Scientist: The target is a hydrogenase expression/formation protein from Methylococcales, possibly just one domain of it.

Target sequence: MTSPLLEQLQTRHGYPLLDTDSYDHFVYGNETVVLFFCNDPVQFPESNDVAVILPELSKAFSGRLQAAVIAKPIERELQARFRFTGWPSLVFLRNGEYLGVITGIRNWYEYIQETAEILAAAPRQPPGFDLDKVCGGAH

Starting minibinder, 91 residues: MPRKFMTKIELSNGRVLYGIGYIDEDDYAFIYLFKEAPPSPEAMDDYPALEVLETRRSELRNEFGVDVSEDDSPEEALRKVFSAIRELLSR

Predicted complex (target, then binder):
């Protein structure tokens, strides 16, 4: 972590930084979680914007949405598990099962609406192989 | 530590992609597609991927339409997967 705003998630808001050893305990120890994939905030400065928003988003959903940050060493593996390709990303799980993802930044109303829709959904599989993601850029 | 397989994927329209994959000790397959080749498979974490997925080896048929034998080595299975991806993207 190389950003003051990302560091405040741990030091001020008490969000754990999950690694190989702590991931399962957090994910299966809390009914509903949001996992923050921030990558490198120098390369993806929107991660700082999400770091500011995440505590307020958690409060807006009654505090039952427990948040954590994903440590770099497991970031790529979990990215493959949840099948998102952009940064930053917020992945939502219920009892360890995938609910949905928000990739990039949103305005506040969009965060509230999208999070509510994700939390209302039944657990589901992450997206399948997507030719449009790979074939993008065609004229 | 699973051995990563890296391959160049040439599409019928001349576009080139790069695939990196591995199958771990628990038989989970990890597949990554890149627009530009990482300098090595070990450096892939520092590069944006166009597509990523993790699935069980037994599910590769459902994901990619490939017939992966239980006798295939991880490298052999991944060659089949990337060959199928090339065909899907070349349509």

Where is the site?

Colleague: It spans two stretches of the target's helices and loops: R76 to T85, rich in arginine, and G128 to G136, with hydrophobic F129, L131 and V134. The binder's fourth strand touches both. All structures and binding outcomes here are computed, not measured.

Scientist: Each candidate mutates the template, the best binder so far. The first has L50V and T55V on that strand. L50 grazes target T85, K133 and V134, and T55 grazes target R83. Is this bad news for binding?

Colleague: No, predicted binding rises, and this becomes the template. Both valines remain peripheral, while binder E63 gains a hydrogen bond to the target's F129 backbone. Valine favors strands and may steady this one, but neither mutation is tested alone.

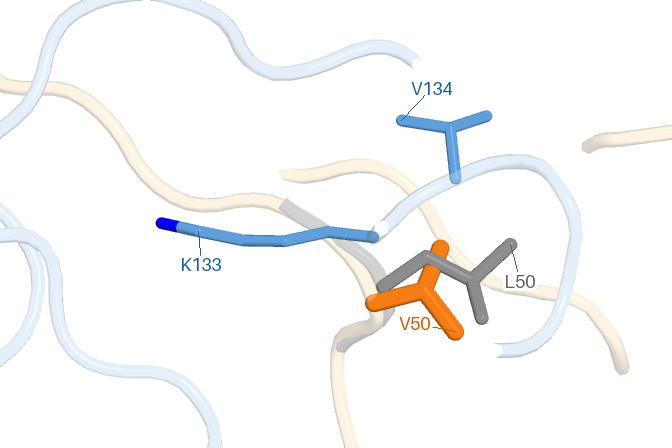
L50V near target K133 and V134, with the old side chain gray, the new one orange and target residues blue. The close-ups each come from a single predicted structure, whose polar contacts are dashed; the text follows the consensus of the predictions, so the two can differ.

Scientist: Next are E51T, E63Q, F64I and L88V. E51 touches target F129 and V134, hydrogen-bonds to the D130 backbone and pairs with K133. E63 forms a salt bridge with target R83, while helical F64 and L88 meet F129. Which way does binding move?

Colleague: Sharply downward in the prediction, with no reliable docking. Smaller side chains may leave F129 poorly covered, and both salt bridges lose their acid.

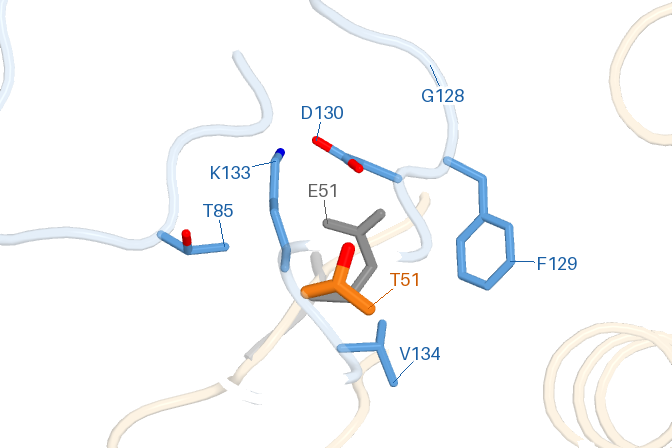
E51T overlaid on the earlier pose, near target F129, D130, K133 and V134.

Scientist: Take R15A, F30A, F64Y and L89F. R15 brushes target C135, F30 rests on E77 and A80, F64 on F129, and L89 on F129, L131 and V134. Any binding penalty?

Colleague: Yes, a large predicted one, and placement is uncertain. Alanine removes a contacting ring, while the larger aromatics may crowd the hydrophobic patch.

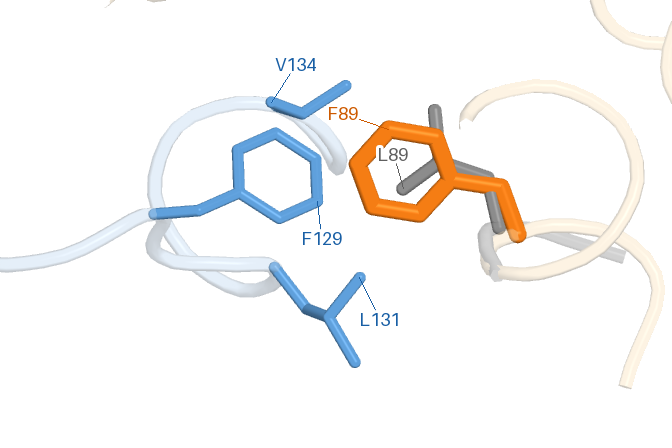
L89F overlaid on the earlier pose, beside target F129, L131 and V134.

Scientist: Now D45Y and E54K. D45, in the first helix, pairs with target R76. E54 sits near target E77, forms a salt bridge with R81, and makes backbone hydrogen bonds with A80 and R83. Is the binder likely to be stickier?

Colleague: No, it is predicted to be far less sticky, with no settled pose. Both acids facing arginines are gone, and lysine could repel R81.

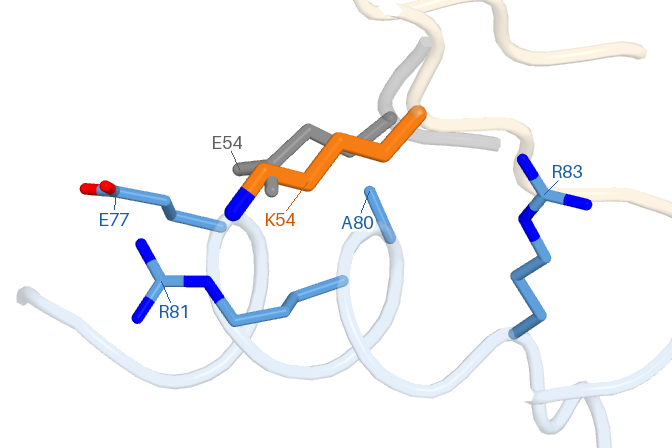
E54K overlaid on the earlier pose, among target E77, A80, R81 and R83.

Scientist: Consider Y32A and V52Y. Y32, on the third strand, touches target R76 and A80 and hydrogen-bonds to the R76 backbone. V52 lies against target Q79, A80 and R83. Do these damage binding?

Colleague: They do, severely, in a prediction that finds no dependable arrangement. Removing one ring may leave a gap, while adding the other may crowd the target's helix.

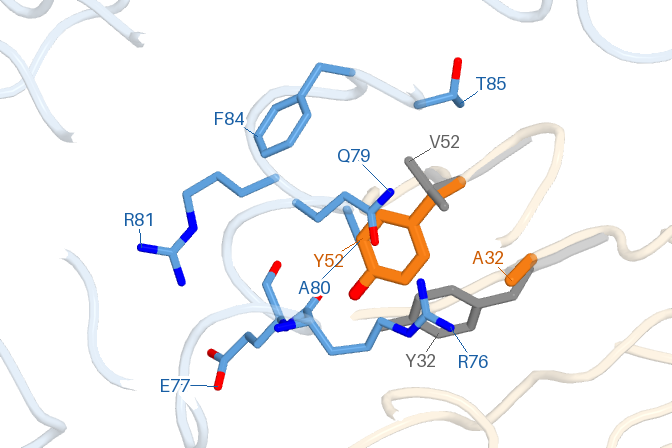
V52Y and Y32A overlaid on the earlier pose, near target R76, Q79 and A80.

Scientist: Pair D45Y with L53M. D45 has its bridge to target R76, and L53, on the fourth strand, touches R83 and F129. Does the interaction weaken?

Colleague: No, the predicted interaction is essentially unaffected, so the template stays. Y45 leans on R76 and makes a backbone hydrogen bond with it, and flexible M53 also reaches G128. Binder Y32 and M44 lose hydrogen bonds to R76, and Y32 loosens from A80, so gains may offset losses. The D45 salt bridge looks dispensable.

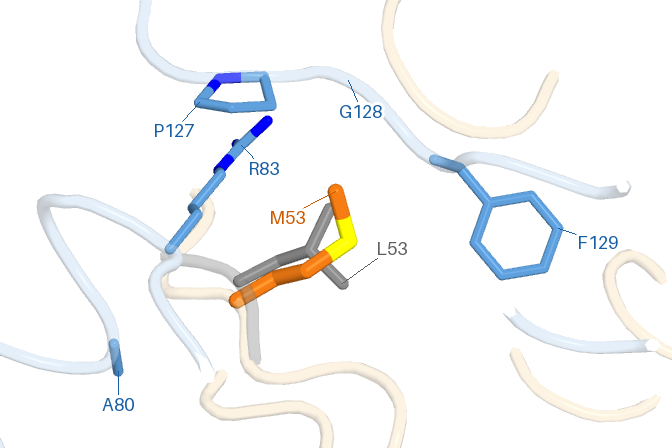
L53M beside target R83, G128 and F129.

Scientist: What about R15K, Y32F, A49I and L89A? R15 skims target C135, Y32 contacts R76 and A80, loop residue A49 skims R76 and T85, and L89 meets F129, L131 and V134. Bad news?

Colleague: Yes, predicted binding suffers greatly, and docking is unresolved. Alanine probably leaves the hydrophobic patch exposed, and phenylalanine lacks tyrosine's hydroxyl, but the blame cannot be divided.

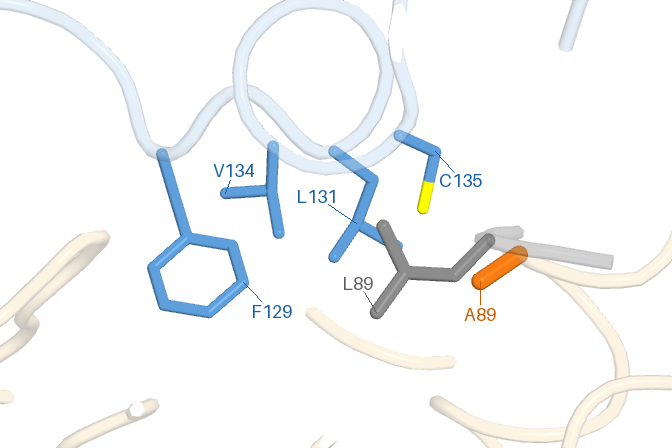
L89A beside target F129, L131, V134 and C135.

Scientist: Combine L53M with E54K. L53 touches target R83 and F129, and E54 pairs with R81. In which direction does binding go?

Colleague: Steeply downward, the prediction says, without a trustworthy pose. L53M is tolerated alongside D45Y, so suspicion falls on the charge reversal.

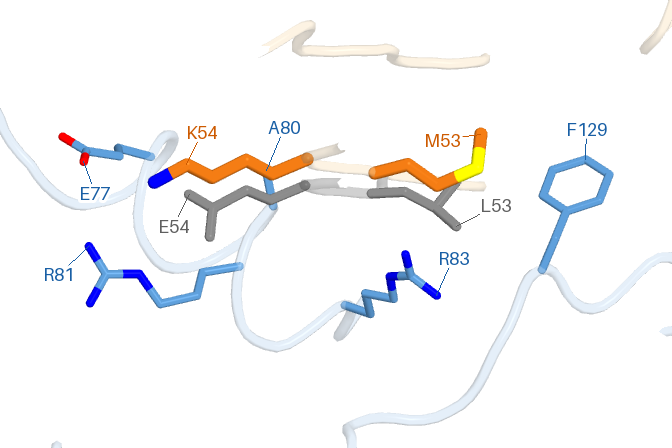
E54K and L53M near target E77, R81, R83 and F129.

Scientist: Then come E51Q and E54K, replacing the acids paired with target K133 and R81, respectively. Is there a penalty?

Colleague: Yes, a heavy predicted penalty, with no clear placement. Glutamine keeps glutamate's shape and can still hydrogen-bond, so lysine again seems the likelier cause.

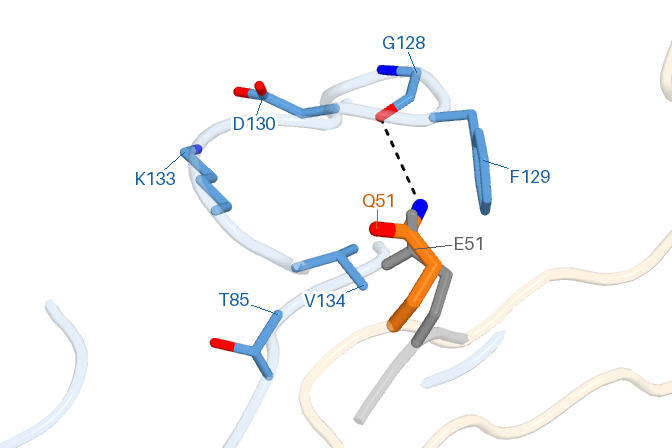
E51Q near target F129, D130, K133 and V134.

Scientist: Try V50L with E54K. V50 brushes target T85, K133 and V134, while E54 holds R81. Any stickier?

Colleague: No, binding is expected to be much weaker, and the pose is undetermined. The starting binder docks with leucine at 50, which points to E54K. Although never tested alone, it accompanies a large drop each time, suggesting that R81 needs an acidic partner.

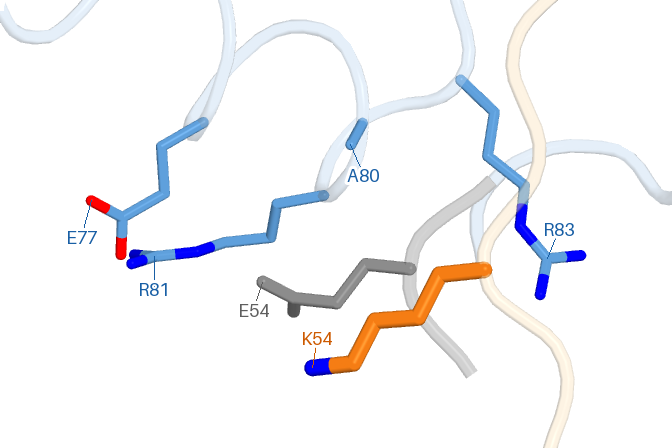
E54K among target E77, A80, R81 and R83.

Scientist: Now A43S, D45Y, E51Q and L53M. A43, in the first helix, has no lasting target contact. D45 pairs with target R76, E51 pairs with K133, and L53 meets R83 and F129. Does binding suffer?

Colleague: It doesn't. Predicted binding improves, and this becomes the template. Y45 rests against R76, M53 adds G128, and S43 makes no steady contact. Q51 gives up the salt bridge but keeps F129, V134 and the D130 backbone hydrogen bond. Binder V52 gains target T85, while Y32 and M44 loosen as before. Since D45Y with L53M is neutral, A43S, E51Q or the combination probably supplies the gain.

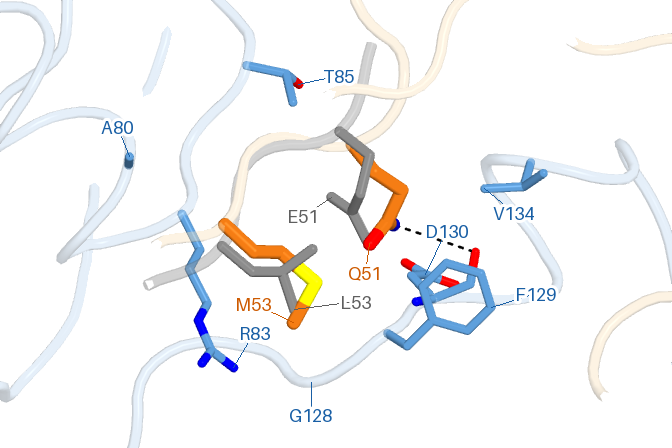
E51Q and L53M near target R83, G128, F129, D130 and V134.

Scientist: On that template, take R15P, Q51Y, V52M and E63L. R15 hydrogen-bonds to the target's C135 backbone and Q51 to its D130 backbone. V52 touches Q79, A80 and T85, and E63 pairs with R83. Is the interaction weakened?

Colleague: Yes, greatly, and the modelled binder shifts. Y51 touches target T85, F129 and V134, M52 reaches target F44, G86 and W87, and L63 leans on R83. The C135 and D130 hydrogen bonds and the R83 salt bridge vanish, and binder F30 leaves E77 and A80 for R76. The new contacts apparently cannot replace the original fit.

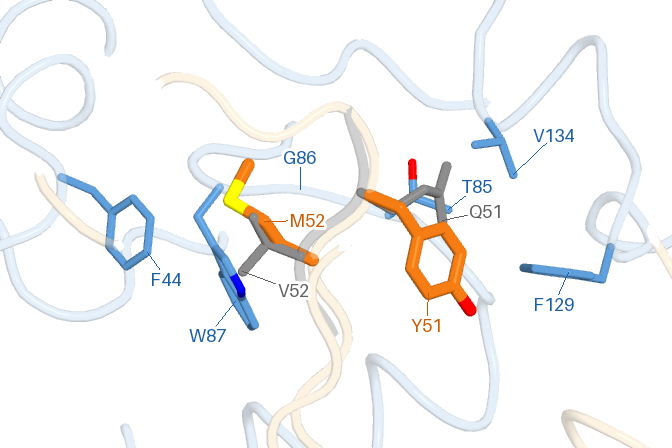
V52M and Q51Y near target F44, T85, W87 and F129, with the old binder overlaid on the new pose.

Scientist: Next are Y45F and E63Y. Y45 lies against target R76, and E63 bridges to R83. Is that bad news?

Colleague: Yes, predicted binding falls a long way. F45 keeps R76 and adds a backbone hydrogen bond, but Y63 offers R83 a hydrogen bond without a charge. Binder V52 gains contact with R83, E54 loses its hydrogen bond there, and L89 leaves F129. The missing acid is the likelier cause, though it isn't isolated.

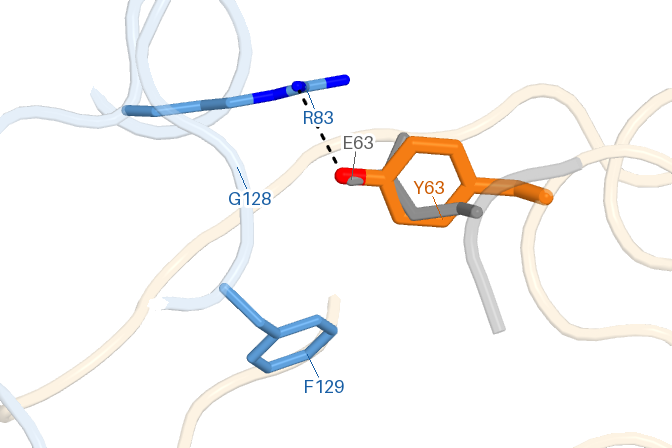
E63Y beside target R83, G128 and F129.

Scientist: Take Y32D and Q51K. Y32 now only skims target R76 and A80, while Q51 contacts F129, D130 and V134. Where does binding head?

Colleague: Far downward, by prediction, with no credible docking. Lysine may repel target K133, and aspartate, a poor strand former, may unsettle the binder's sheet.

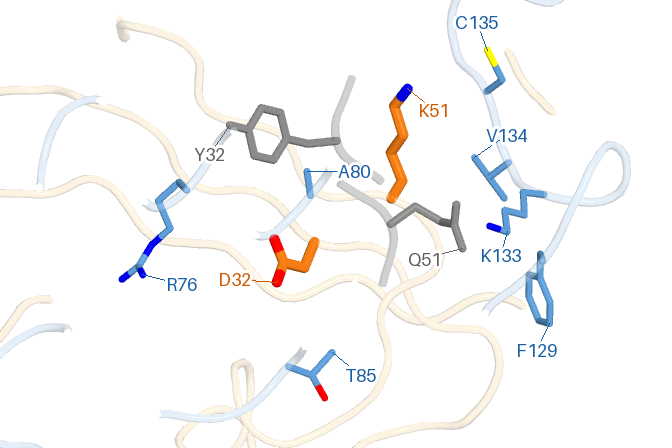
Q51K and Y32D near target R76, A80, F129, K133 and V134.

Scientist: Then V16T, S43D, Q51F and M53L. V16 and S43 have no steady target contact. Q51 hydrogen-bonds to the target's D130 backbone, and M53 touches R83, G128 and F129. Any cost?

Colleague: Yes, a large predicted cost, and the pose is uncertain. Earlier templates accommodate leucine at 53. Phenylalanine cannot make glutamine's hydrogen bond, a plausible cause, although the other mutations may contribute.

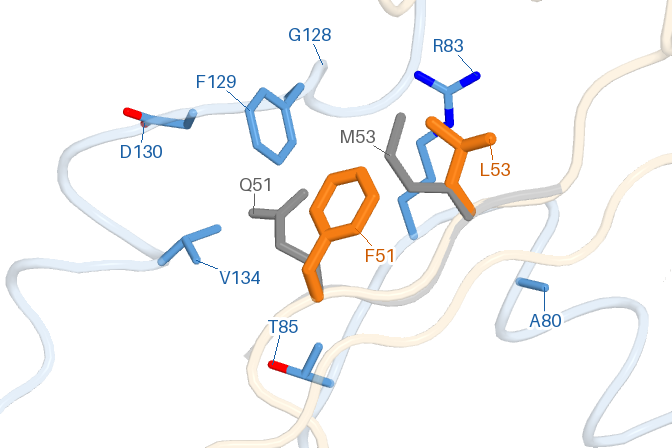
Q51F and M53L near target R83, F129, D130 and V134.

Scientist: Consider Y45N and A49W. Y45 rests on target R76, and A49 grazes T85. Is this likely to be stickier?

Colleague: No, far less sticky in the prediction. N45 still touches R76, W49 reaches R76 and Q79, and binder V52 loses T85. Tryptophan may disturb the strand's seating, but the contacts don't clearly explain so large a drop.

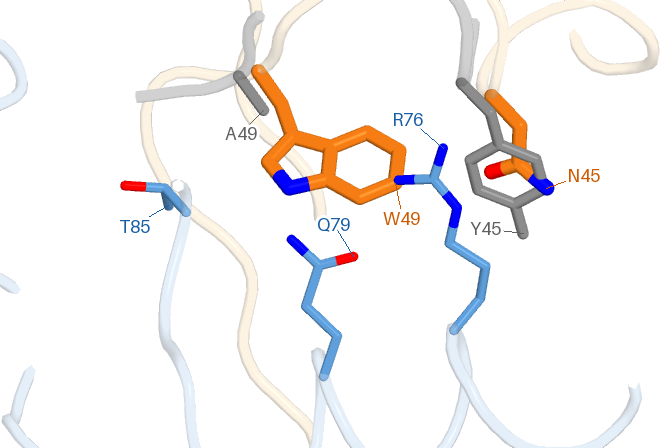
A49W and Y45N beside target R76, Q79 and T85.

Scientist: Now F30L, L33Y, E63N and I85M. F30 meets target E77 and A80, L33 meets F129 and V134, E63 pairs with R83, and I85 touches F129. Is binding damaged?

Colleague: It is, badly, according to a prediction that leaves placement unclear. Asparagine removes the charge facing R83, and the other mutations may spoil the hydrophobic fit.

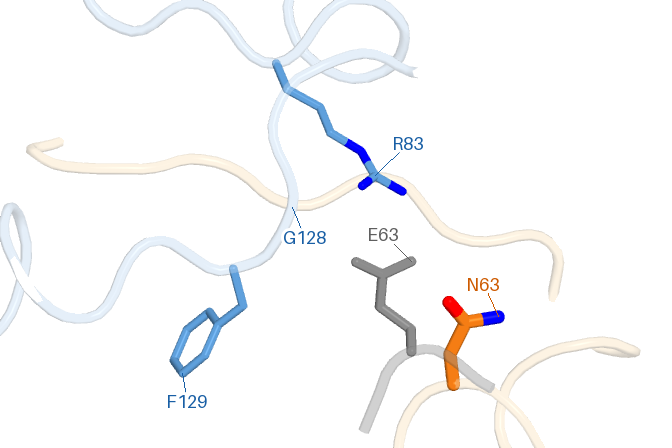
E63N overlaid on the earlier pose, near target R83, G128 and F129.

Scientist: Take D46S and L88Y. D46, in the first helix, has no lasting target contact, and L88, in the third, touches target F129. Does the interaction weaken?

Colleague: Yes, the predicted interaction weakens greatly. S46 gains a hydrogen bond to target Q43, and Y88 touches L131 as well as F129. Those added contacts don't account for the loss.

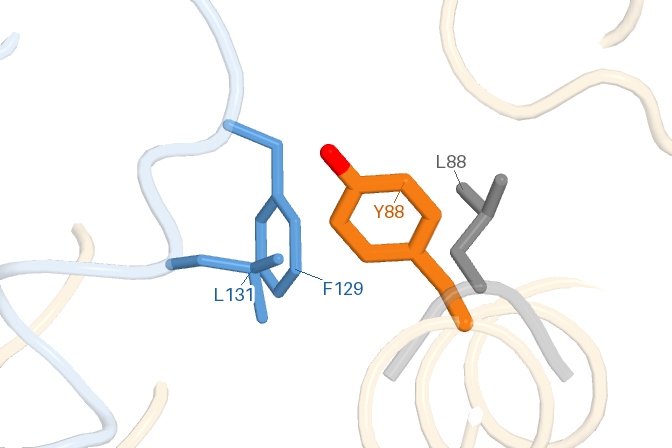
L88Y beside target F129 and L131.

Scientist: Which design comes out best overall?

Colleague: The template carrying L50V, T55V, A43S, D45Y, E51Q and L53M. Its modelled interface is confident, and its predicted binding is far better than the starting design's.

Final sequence: MPRKFMTKIELSNGRVLYGIGYIDEDDYAFIYLFKEAPPSPESMYDYPAVQVMEVRRSELRNEFGVDVSEDDSPEEALRKVFSAIRELLSR

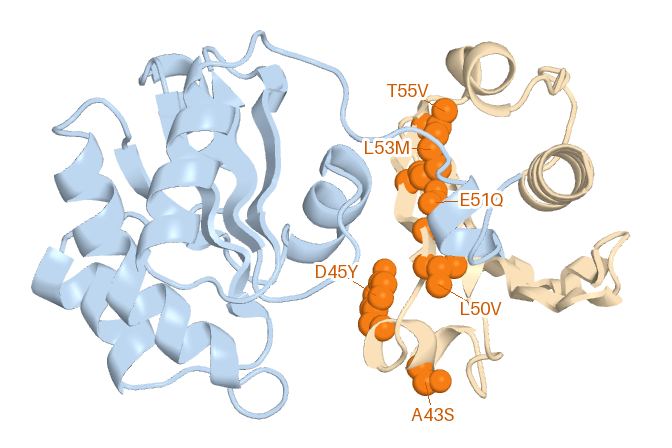
The final complex, with the target pale blue, the binder pale orange and side chains that differ from the start as orange spheres.

Scientist: So what does this target want from a binder?

Colleague: The predictions favor close hydrophobic cover for target F129, L131 and V134, supplied by binder L33, M53, F64, I85, L88 and L89. They favor acids at binder 54 and 63, facing target R81 and R83, whereas the salt bridges to R76 and K133 are dispensable. Binder Y45 can lie against R76, and F30 covers E77 and A80. Along the fourth strand, they favor compact valine at 52, and glutamine at 51 to hydrogen-bond with the target's D130 backbone, though glutamate also fits.

The clearest thing to avoid is lysine at 54. Candidates also fare poorly in the predictions when they remove the acid at 63, put lysine or an aromatic at 51, enlarge 49 or 52, or resize the residues around target F129 at 64, 88 and 89. Those mutations all come with others, so each warning is an inference.